Q: The target is 4-carboxymuconolactone decarboxylase, and the binder is an 88-residue minibinder. All structures and outcomes discussed here are computed predictions; none has been measured in an experiment.
Target sequence, possibly one domain of the protein: MADHIDKNERFEQGMKTRRSVLGDAHVDRAQTMTSGFDQPFQQLITEAAWGTVWSGNHWTKRERSMVTIALLAALGQDEELAMHVRATANTGATEADIREALLHVAIYAGVPAANHAFKIAKLALASMKADSSPDNSGTNNSGDGEESWLGKSEQRG
Starting binder, the first reference: MSFIELFLEAVGDVDDLTPEDARAFASIMKLYYSEKQRAAIASEFAYFFDGPNAEELEEKLFSQMENPGYLEEFKEILRVLKEELAEQ

Computed backbone of the complex, before any changes:
């Protein structure tokens, strides 16, 4: 089935899936950083990672998050780990799911890797709580800079 | 809440933070904070460390730490984080 999908259709499906997992704000920022130098790489990962692997139907997005988090933690990929911890808001993996995935990392990849990954996950989870405040619900690219929890300290005292 | 308060809530109970952790935190934060927001955070650091109420602010913030014996290490982590966020 997937082998018969037009390359453009796979890319379009990949972009839909990517946005559903990482969020539109994230994808929009990532697109502004793509250049002619890395465009073929970005197309490849959109088609393969998002259009094929994440678009499959056997696992839910929640299950895919747990596997992805465990792999990134084991490999020490801090930025990607934080990104996928935050993505759990969209995929449905819970804090308990993240904890259990990192416990698996402790057993199969090592306690130091897991300990480090827990520190990263705690920061990422806290940043999600900050984003749920009314004036920072994922639209932080505004130019006016009147964020209630960011900006000047004690903006409302 | 301020960024320093958010950071304290997130990892204030971690008593083995290292400068390498602060560098990792900075890399992650650059993914989510614009240059404008990072400049606002830098202003918060200046207010916290160099402002007229720095001692009062420090006491207020760190009185809520679960392990105040790590106050000086935590301040050093904040200093490293400040430097990393300002670099790019």
């Amino acid at each position: 089935m997937a082998d018969h999908i037009d390359k453009n259709e796979r890319f379009e499906q990949g972009m839909k899936t990517r946005r559903s997992v990482l969020g539109d704000a994230h994808v929009d920022r990532a697109q502004t950083m793509t250049s002619g130098f890395d465009q073929p790489f970005q197309q490849l990962i959109t088609e393969a990672a998002w259009g094929t692997v994440w678009s499959g139907n056997h696992w839910t997005k929640r299950e895919r998050s747990m596997v992805t988090i465990a792999l990134l933690a084991a490999l020490g990929q801090d930025e990607e780990l934080a990104m996928h911890v935050r993505a759990t808001a969209n995929t449905g993996a819970t804090e308990a799911d993240i904890r259990e995935a990192l416990l698996h990392v402790a057993i199969y990849a090592g306690v130091p890797a897991a300990n480090h990954a827990f520190k990263i996950a705690k920061l990422a989870l806290a940043s999600m709580k900050a984003d749920s405040s009314p004036d920072n619900s994922g639209t932080n690219n505004s130019g006016d800079g009147e964020e209630s929890w960011l900006g000047k300290s004690e903006q409302r005292g | 809440m301020s960024f320093i308060e958010l950071f304290l809530e997130a990892v204030g109970d971690v008593d083995d933070l290292t400068p390498e952790d602060a560098r990792a935190f900075a890399s992650i934060m650059k993914l989510y904070y614009s240059e404008k927001q990072r400049a606002a955070i830098a202003s918060e650091f200046a207010y916290f460390f160099d402002g007229p109420n720095a001692e009062e602010l420090e006491e207020k913030l760190f009185s809520q730490m679960e392990n105040p014996g790590y106050l000086e290490e935590f301040k050093e982590i904040l200093r490293v984080l400040k430097e990393e966020l300002a670099e790019q």
Round one is the substitution S34I. Ser34 lies in a loop of the binder and has no lasting contact with the target. After S34I, how well is this binder predicted to bind?

A: Probably much less well than before, so the starting design stays the reference. With Ile34 the model no longer settles on a reliable placement against the target. Ser34 had no contact to lose, so the contacts don't explain the drop.

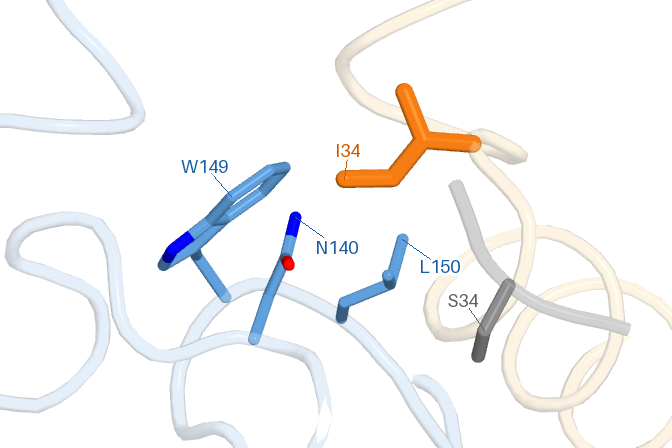
S34I, with the variant laid onto the earlier design's pose: old side chain gray, new one orange, and the target's Asn140, Trp149 and Leu150 blue. The close-ups each come from a single predicted structure, whose polar contacts are dashed; the text follows the consensus of the predictions, so the two can differ.

Q: Round two pairs Y32F with N53D. Tyr32, on the binder's second helix, rests against the target's Met83 and Arg86; Asn53, in a loop, touches nothing consistently. How does the variant fare against the reference?

A: It is predicted to fare better, and both substitutions are carried forward. Phe32 now lies against the target's Ala82 and Arg86, while Asp53 still has no lasting contact. The binder shifts, and Val14 loses Lys122 while Ile28 loses Glu79. Phenylalanine is less polar than tyrosine, which may suit the contact with Ala82, but the two changes came together and the gain can't be assigned to either.

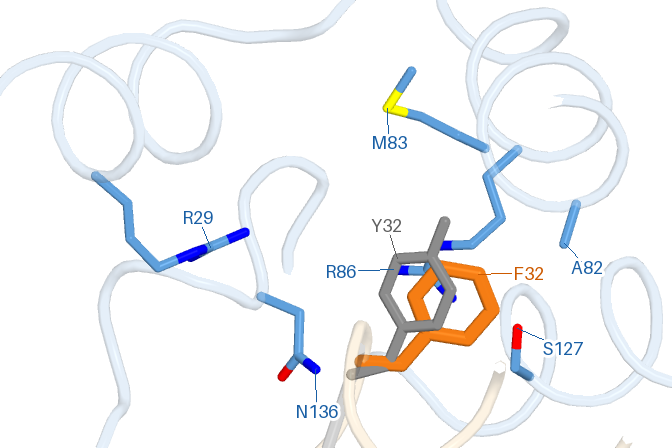
Y32F, with the target's Arg29, Ala82, Met83, Arg86, Ser127 and Asn136 drawn.

Q: Round three changes two aromatics on helix 2: F25L and F32M. Phe25 sits against the target's Lys119, Ile120 and Leu123, and Phe32 against Ala82 and Arg86. Does the pair favour or disfavour binding?

A: It is predicted to disfavour binding strongly, and the reference is unchanged. The model finds no dependable position for the variant. Both replacements are still hydrophobic but neither is aromatic, so lost ring contacts are a plausible cause; which position matters more is not resolved.

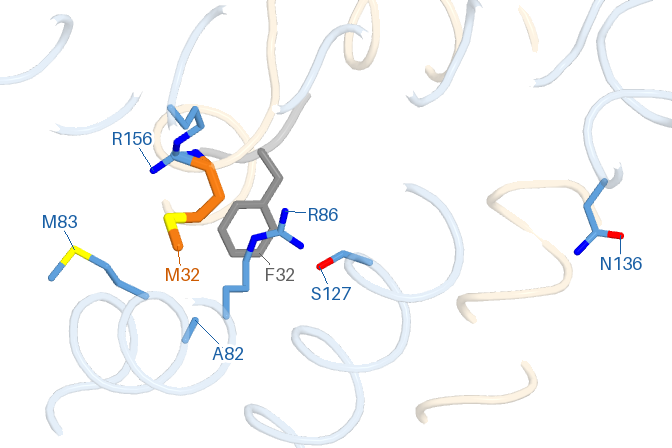
F32M, with the target's Ala82, Met83, Arg86, Ser127, Asn136 and Arg156 drawn.

Q: Round four is V14I with E44R. Val14, in the loop after helix 1, contacts the target's Lys119. Glu44, on helix 3, has no lasting contact. Briefly, what do they do to binding?

A: Together they are expected to impair it badly, so neither is kept. The predicted complex loses its definition. V14I is a mild change in size, whereas E44R reverses a charge, but the contacts don't show which is responsible.

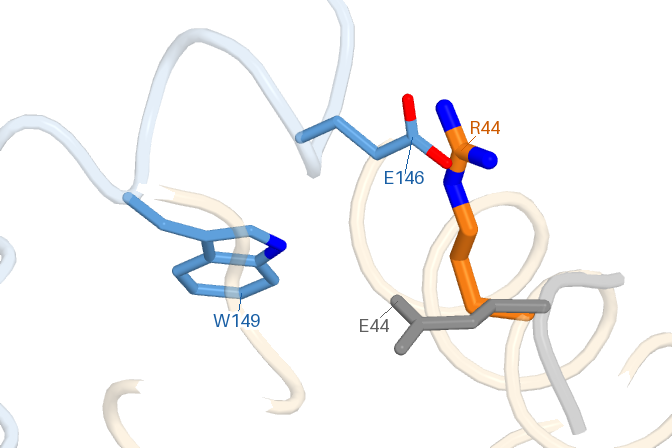
E44R, with the variant laid onto the earlier design's pose and the target's Glu146 and Trp149 drawn.

Q: Round five combines F7Y and D21M. Phe7, on helix 1, packs against the target's Leu123. Asp21, on helix 2, touches Lys119 and forms a salt bridge with it. Does the pair give better affinity than the reference has?

A: No, the predicted affinity is far poorer, and the reference stands. No trustworthy pose emerges. Methionine has no charge with which to replace the salt bridge to Lys119, a likely part of the loss, though F7Y came along with it and may contribute.

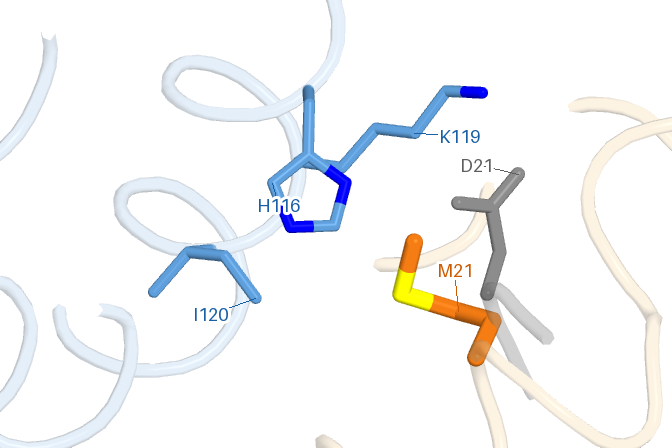
D21M, with the target's His116, Lys119 and Ile120 drawn.

Q: Round six is a single substitution, A10D. Ala10, on helix 1, makes only slight contact with the target's Lys122, Leu123 and Ala126. Suppose someone claims that A10D would impair recognition of the target. True?

A: Not according to the prediction: recognition improves, and A10D joins the reference. Asp10 rests on the target's Lys122 and forms a salt bridge with Lys129. The pose also shifts: Phe3 gains Ala130, Val11 gains Lys122, and Leu6 trades Ala126 for Lys129. A negative charge placed among lysines is the probable reason, and here no second substitution clouds the reading.

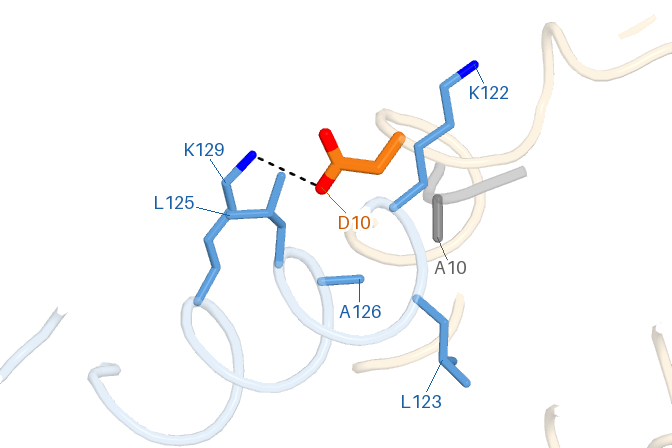
A10D, with the target's Lys122, Leu123, Leu125, Ala126 and Lys129 drawn.

Q: Round seven is I41T with E44R, both on helix 3. In the current reference Ile41 packs against the target's Trp149, and Glu44 now touches Trp149 and hydrogen-bonds to it. How well should this variant bind?

A: Probably much less well than the reference, which stays as it was. Neither Thr41 nor Arg44 holds a lasting contact. The pose moves, and losses spread to helix 1: Phe3 leaves Trp149, Asp10 loses its salt bridge with Lys129, and Val11 leaves Lys122. Leu31 gains only Met83. Threonine is more polar than isoleucine and so probably a weaker partner for Trp149, but the separate effects of the two changes remain unknown.

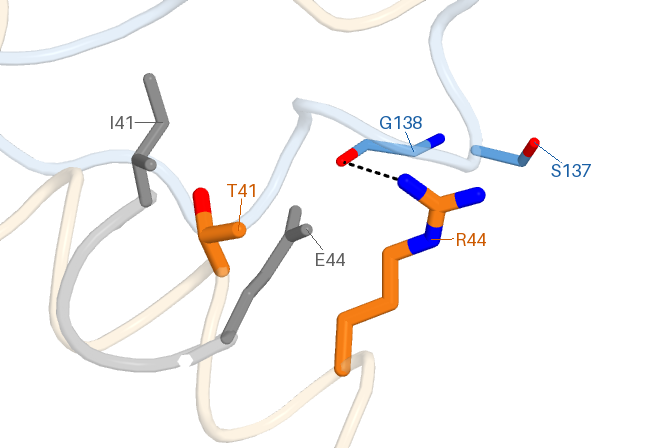
E44R and I41T, with the old binder laid onto the new pose and the target's Ser137 and Gly138 drawn.

Q: Round eight is S27R with L31V, both on helix 2. Ser27 hydrogen-bonds to the target's Glu79, and Leu31 packs against that same residue. How does the variant compare with the reference?

A: It comes out better in the predictions, and both substitutions are carried forward. Arg27 forms salt bridges with the target's Asp78 and Glu79, while Val31 keeps its contact with Glu79. Elsewhere, the side chain of Asp10 gains a hydrogen bond to the backbone of Ala126, and Glu44 loses Trp149. Arginine's positive charge suits this acidic pair, a likely source of the gain, though L31V was not tested apart from it.

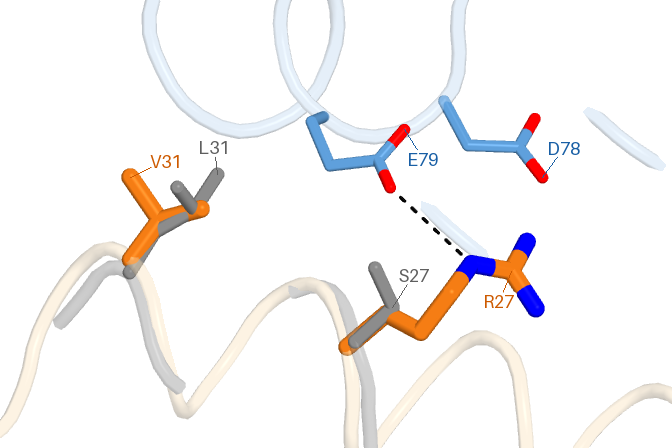
L31V and S27R, with the target's Asp78 and Glu79 drawn.

Q: Round nine is L6A with Y47D. Leu6, on helix 1, packs against the target's Lys129 and Ala130. Tyr47, on helix 3, has no lasting contact. Does the pair favour binding?

A: No, it is predicted to disfavour it strongly, and the reference is kept. Ala6 makes only marginal contact with Leu150, and Asp47 makes none that lasts. In the shifted pose Phe3 loses Ser127 and Ala130, and Asp10 loses Lys122, although Val11 gains Leu123. Alanine's small side chain may be unable to fill leucine's place, but this pair alone can't separate that from Y47D.

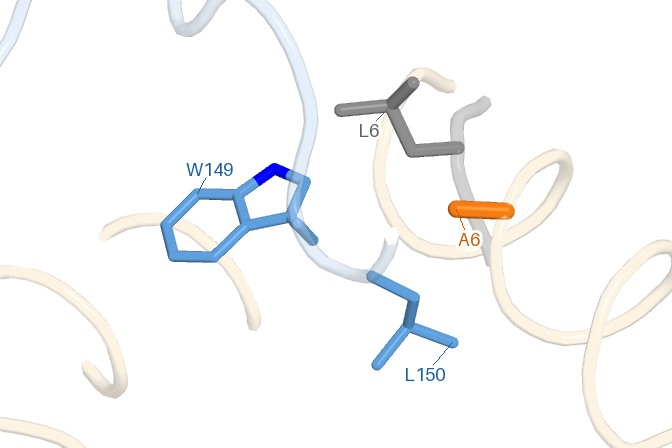
L6A, with the old binder laid onto the new pose and the target's Trp149 and Leu150 drawn.

Q: Round ten tests L6A by itself, with Leu6 still against the target's Lys129 and Ala130. Briefly, what happens to binding?

A: It is predicted to be severely impaired, and Leu6 stays in the reference. The model can't place this variant with any assurance. So L6A is enough to cause a large predicted loss without Y47D, most likely because alanine offers much less hydrophobic surface.

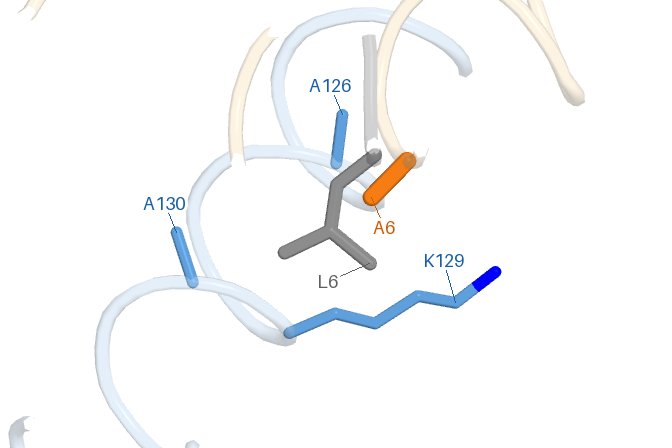
L6A, with the variant laid onto the earlier design's pose and the target's Ala126, Lys129 and Ala130 drawn.

Q: Round eleven is S2T with L57Y. Ser2, near the start of the chain, just grazes the target's Arg156. Leu57, on helix 4, has no lasting contact. Does this variant have better predicted affinity than the reference?

A: No, much poorer, and the reference is unchanged. Thr2 grazes Asn136 instead, and Tyr57 finds no lasting partner. The pose shifts, costing Asp10 its contacts with Lys122 and the backbone of Ala126, and Asp13 its salt bridge with Lys122. Those losses fit the result, but don't reveal which substitution set off the shift.

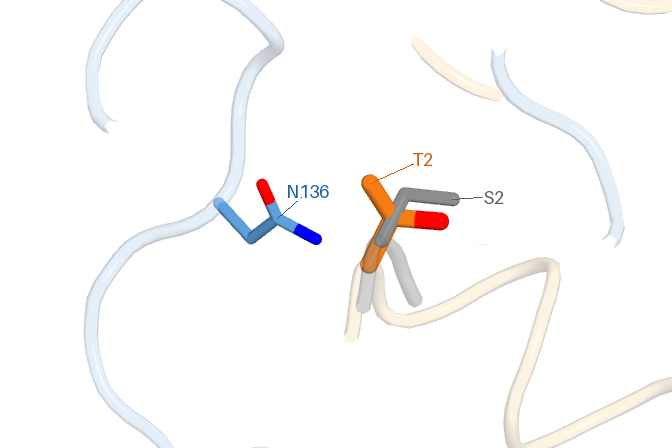
S2T, with the old binder laid onto the new pose and the target's Asn136 drawn.

Q: Round twelve is L57Y with S63E, both on helix 4, where neither original residue has a lasting contact. Would it be true to say that this pair impairs recognition?

A: True, as far as the predictions go, and by a wide margin; the reference stays. Tyr57 does gain a contact with the target's Leu150, while Glu63 gains nothing. The pose shifts again, so one new contact evidently doesn't make up for the change. The contacts don't explain more than that.

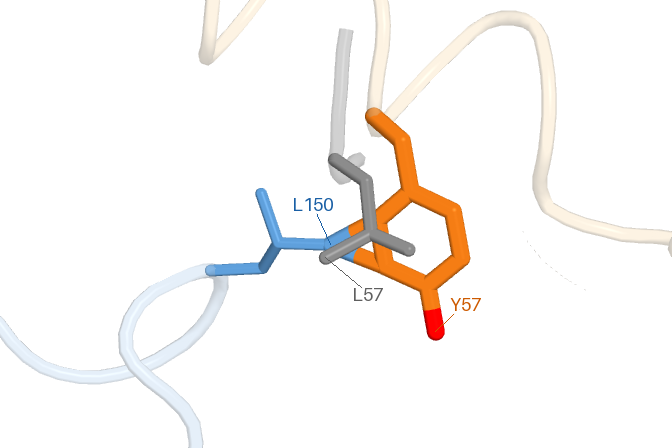
L57Y, with the old binder laid onto the new pose and the target's Leu150 drawn.

Q: Round thirteen is A54S with L57Y. Ala54 is also on helix 4, and like Leu57 it has no lasting contact with the target. How well is this variant expected to bind?

A: Probably far less well than the reference, which is kept. The predicted placement is unreliable, and there were no contacts at either site to account for it. L57Y has now appeared with three different partners, each time with a large predicted loss, but never alone.

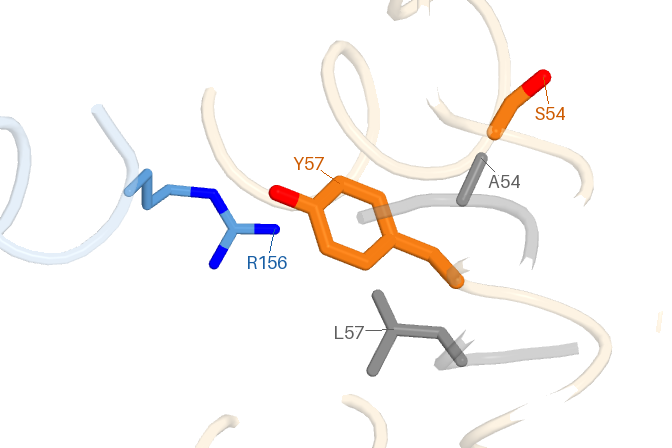
L57Y and A54S, with the variant laid onto the earlier design's pose and the target's Arg156 drawn.

Q: Round fourteen is D16K with Y33F, both in loops. Asp16 hydrogen-bonds to the target's Asn115 and forms a salt bridge with Lys119, which its backbone also hydrogen-bonds. Tyr33 packs against Ser127 and Asp131 and hydrogen-bonds to Asp131. How does the pair fare?

A: Much worse than the reference, by prediction, so neither is kept. No convincing pose remains. Lys16 would put a positive charge near the target's Lys119, and Phe33 lacks the hydroxyl that tyrosine can use for hydrogen bonding. Either could hurt; their shares can't be divided.

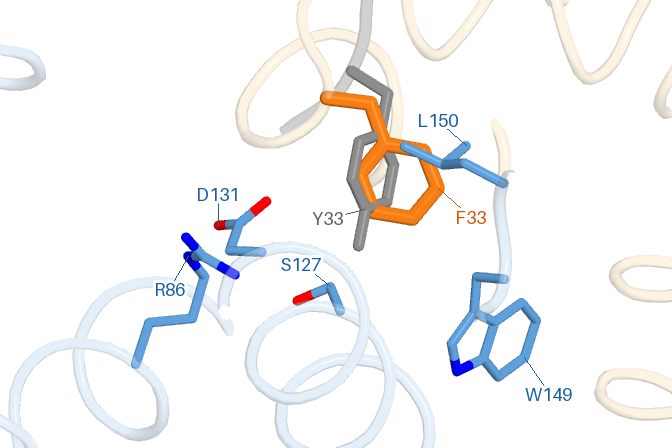
Y33F, with the target's Arg86, Ser127, Asp131, Trp149 and Leu150 drawn.

Q: Round fifteen is D15S with Y47D. Asp15, in the loop after helix 1, and Tyr47, on helix 3, both lack lasting contacts. Does the pair favour or disfavour binding?

A: It is predicted to disfavour binding strongly, and the reference stands. The model again loses a clear pose. With no direct contacts at either position, the cause stays open.

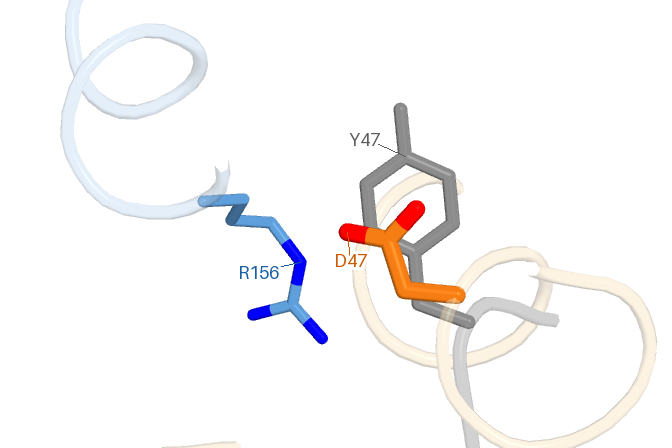
Y47D, with the variant laid onto the earlier design's pose and the target's Arg156 drawn.

Q: Which design is the overall best, then?

A: The one from round eight, carrying Y32F, N53D, A10D, S27R and L31V. It is predicted to bind far better than the starting design.
Final binder: MSFIELFLEDVGDVDDLTPEDARAFARIMKVFYSEKQRAAIASEFAYFFDGPDAEELEEKLFSQMENPGYLEEFKEILRVLKEELAEQ

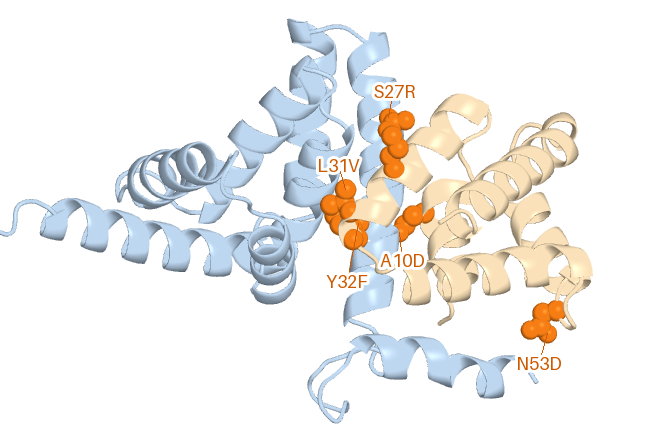
The whole final complex, target pale blue and binder pale orange, with the side chains that differ from the start as orange spheres.

Q: What does this target seem to want from a binder?

A: The predictions favor acidic side chains facing the target's lysines: Asp10 near Lys122 and Lys129, Asp13 at Lys122, and Asp16 and Asp21 at Lys119. Only A10D was tested alone; the losses with D16K and D21M agree, but each had a partner. Where the target is acidic, at Asp78 and Glu79, the need is reversed, and Arg27 fits.

Between these charges, the interface calls for hydrophobic side chains. Leu6 has the clearest support, since L6A alone is predicted to be very costly. Phe3, Phe7, Phe25, Ile28, Phe32 and Ile41 also line the contact surface, and the paired trials give reason to keep aromatics at 25 and 32 and isoleucine at 41. Tyr33 adds a hydrogen bond to Asp131 that is probably worth keeping.

What to avoid is trimming Leu6, or removing or reversing the acids that face lysines. Positions without target contacts also call for caution: S34I alone is predicted to be very harmful, and L57Y, Y47D and E44R accompany large losses each time they appear, though always with another substitution.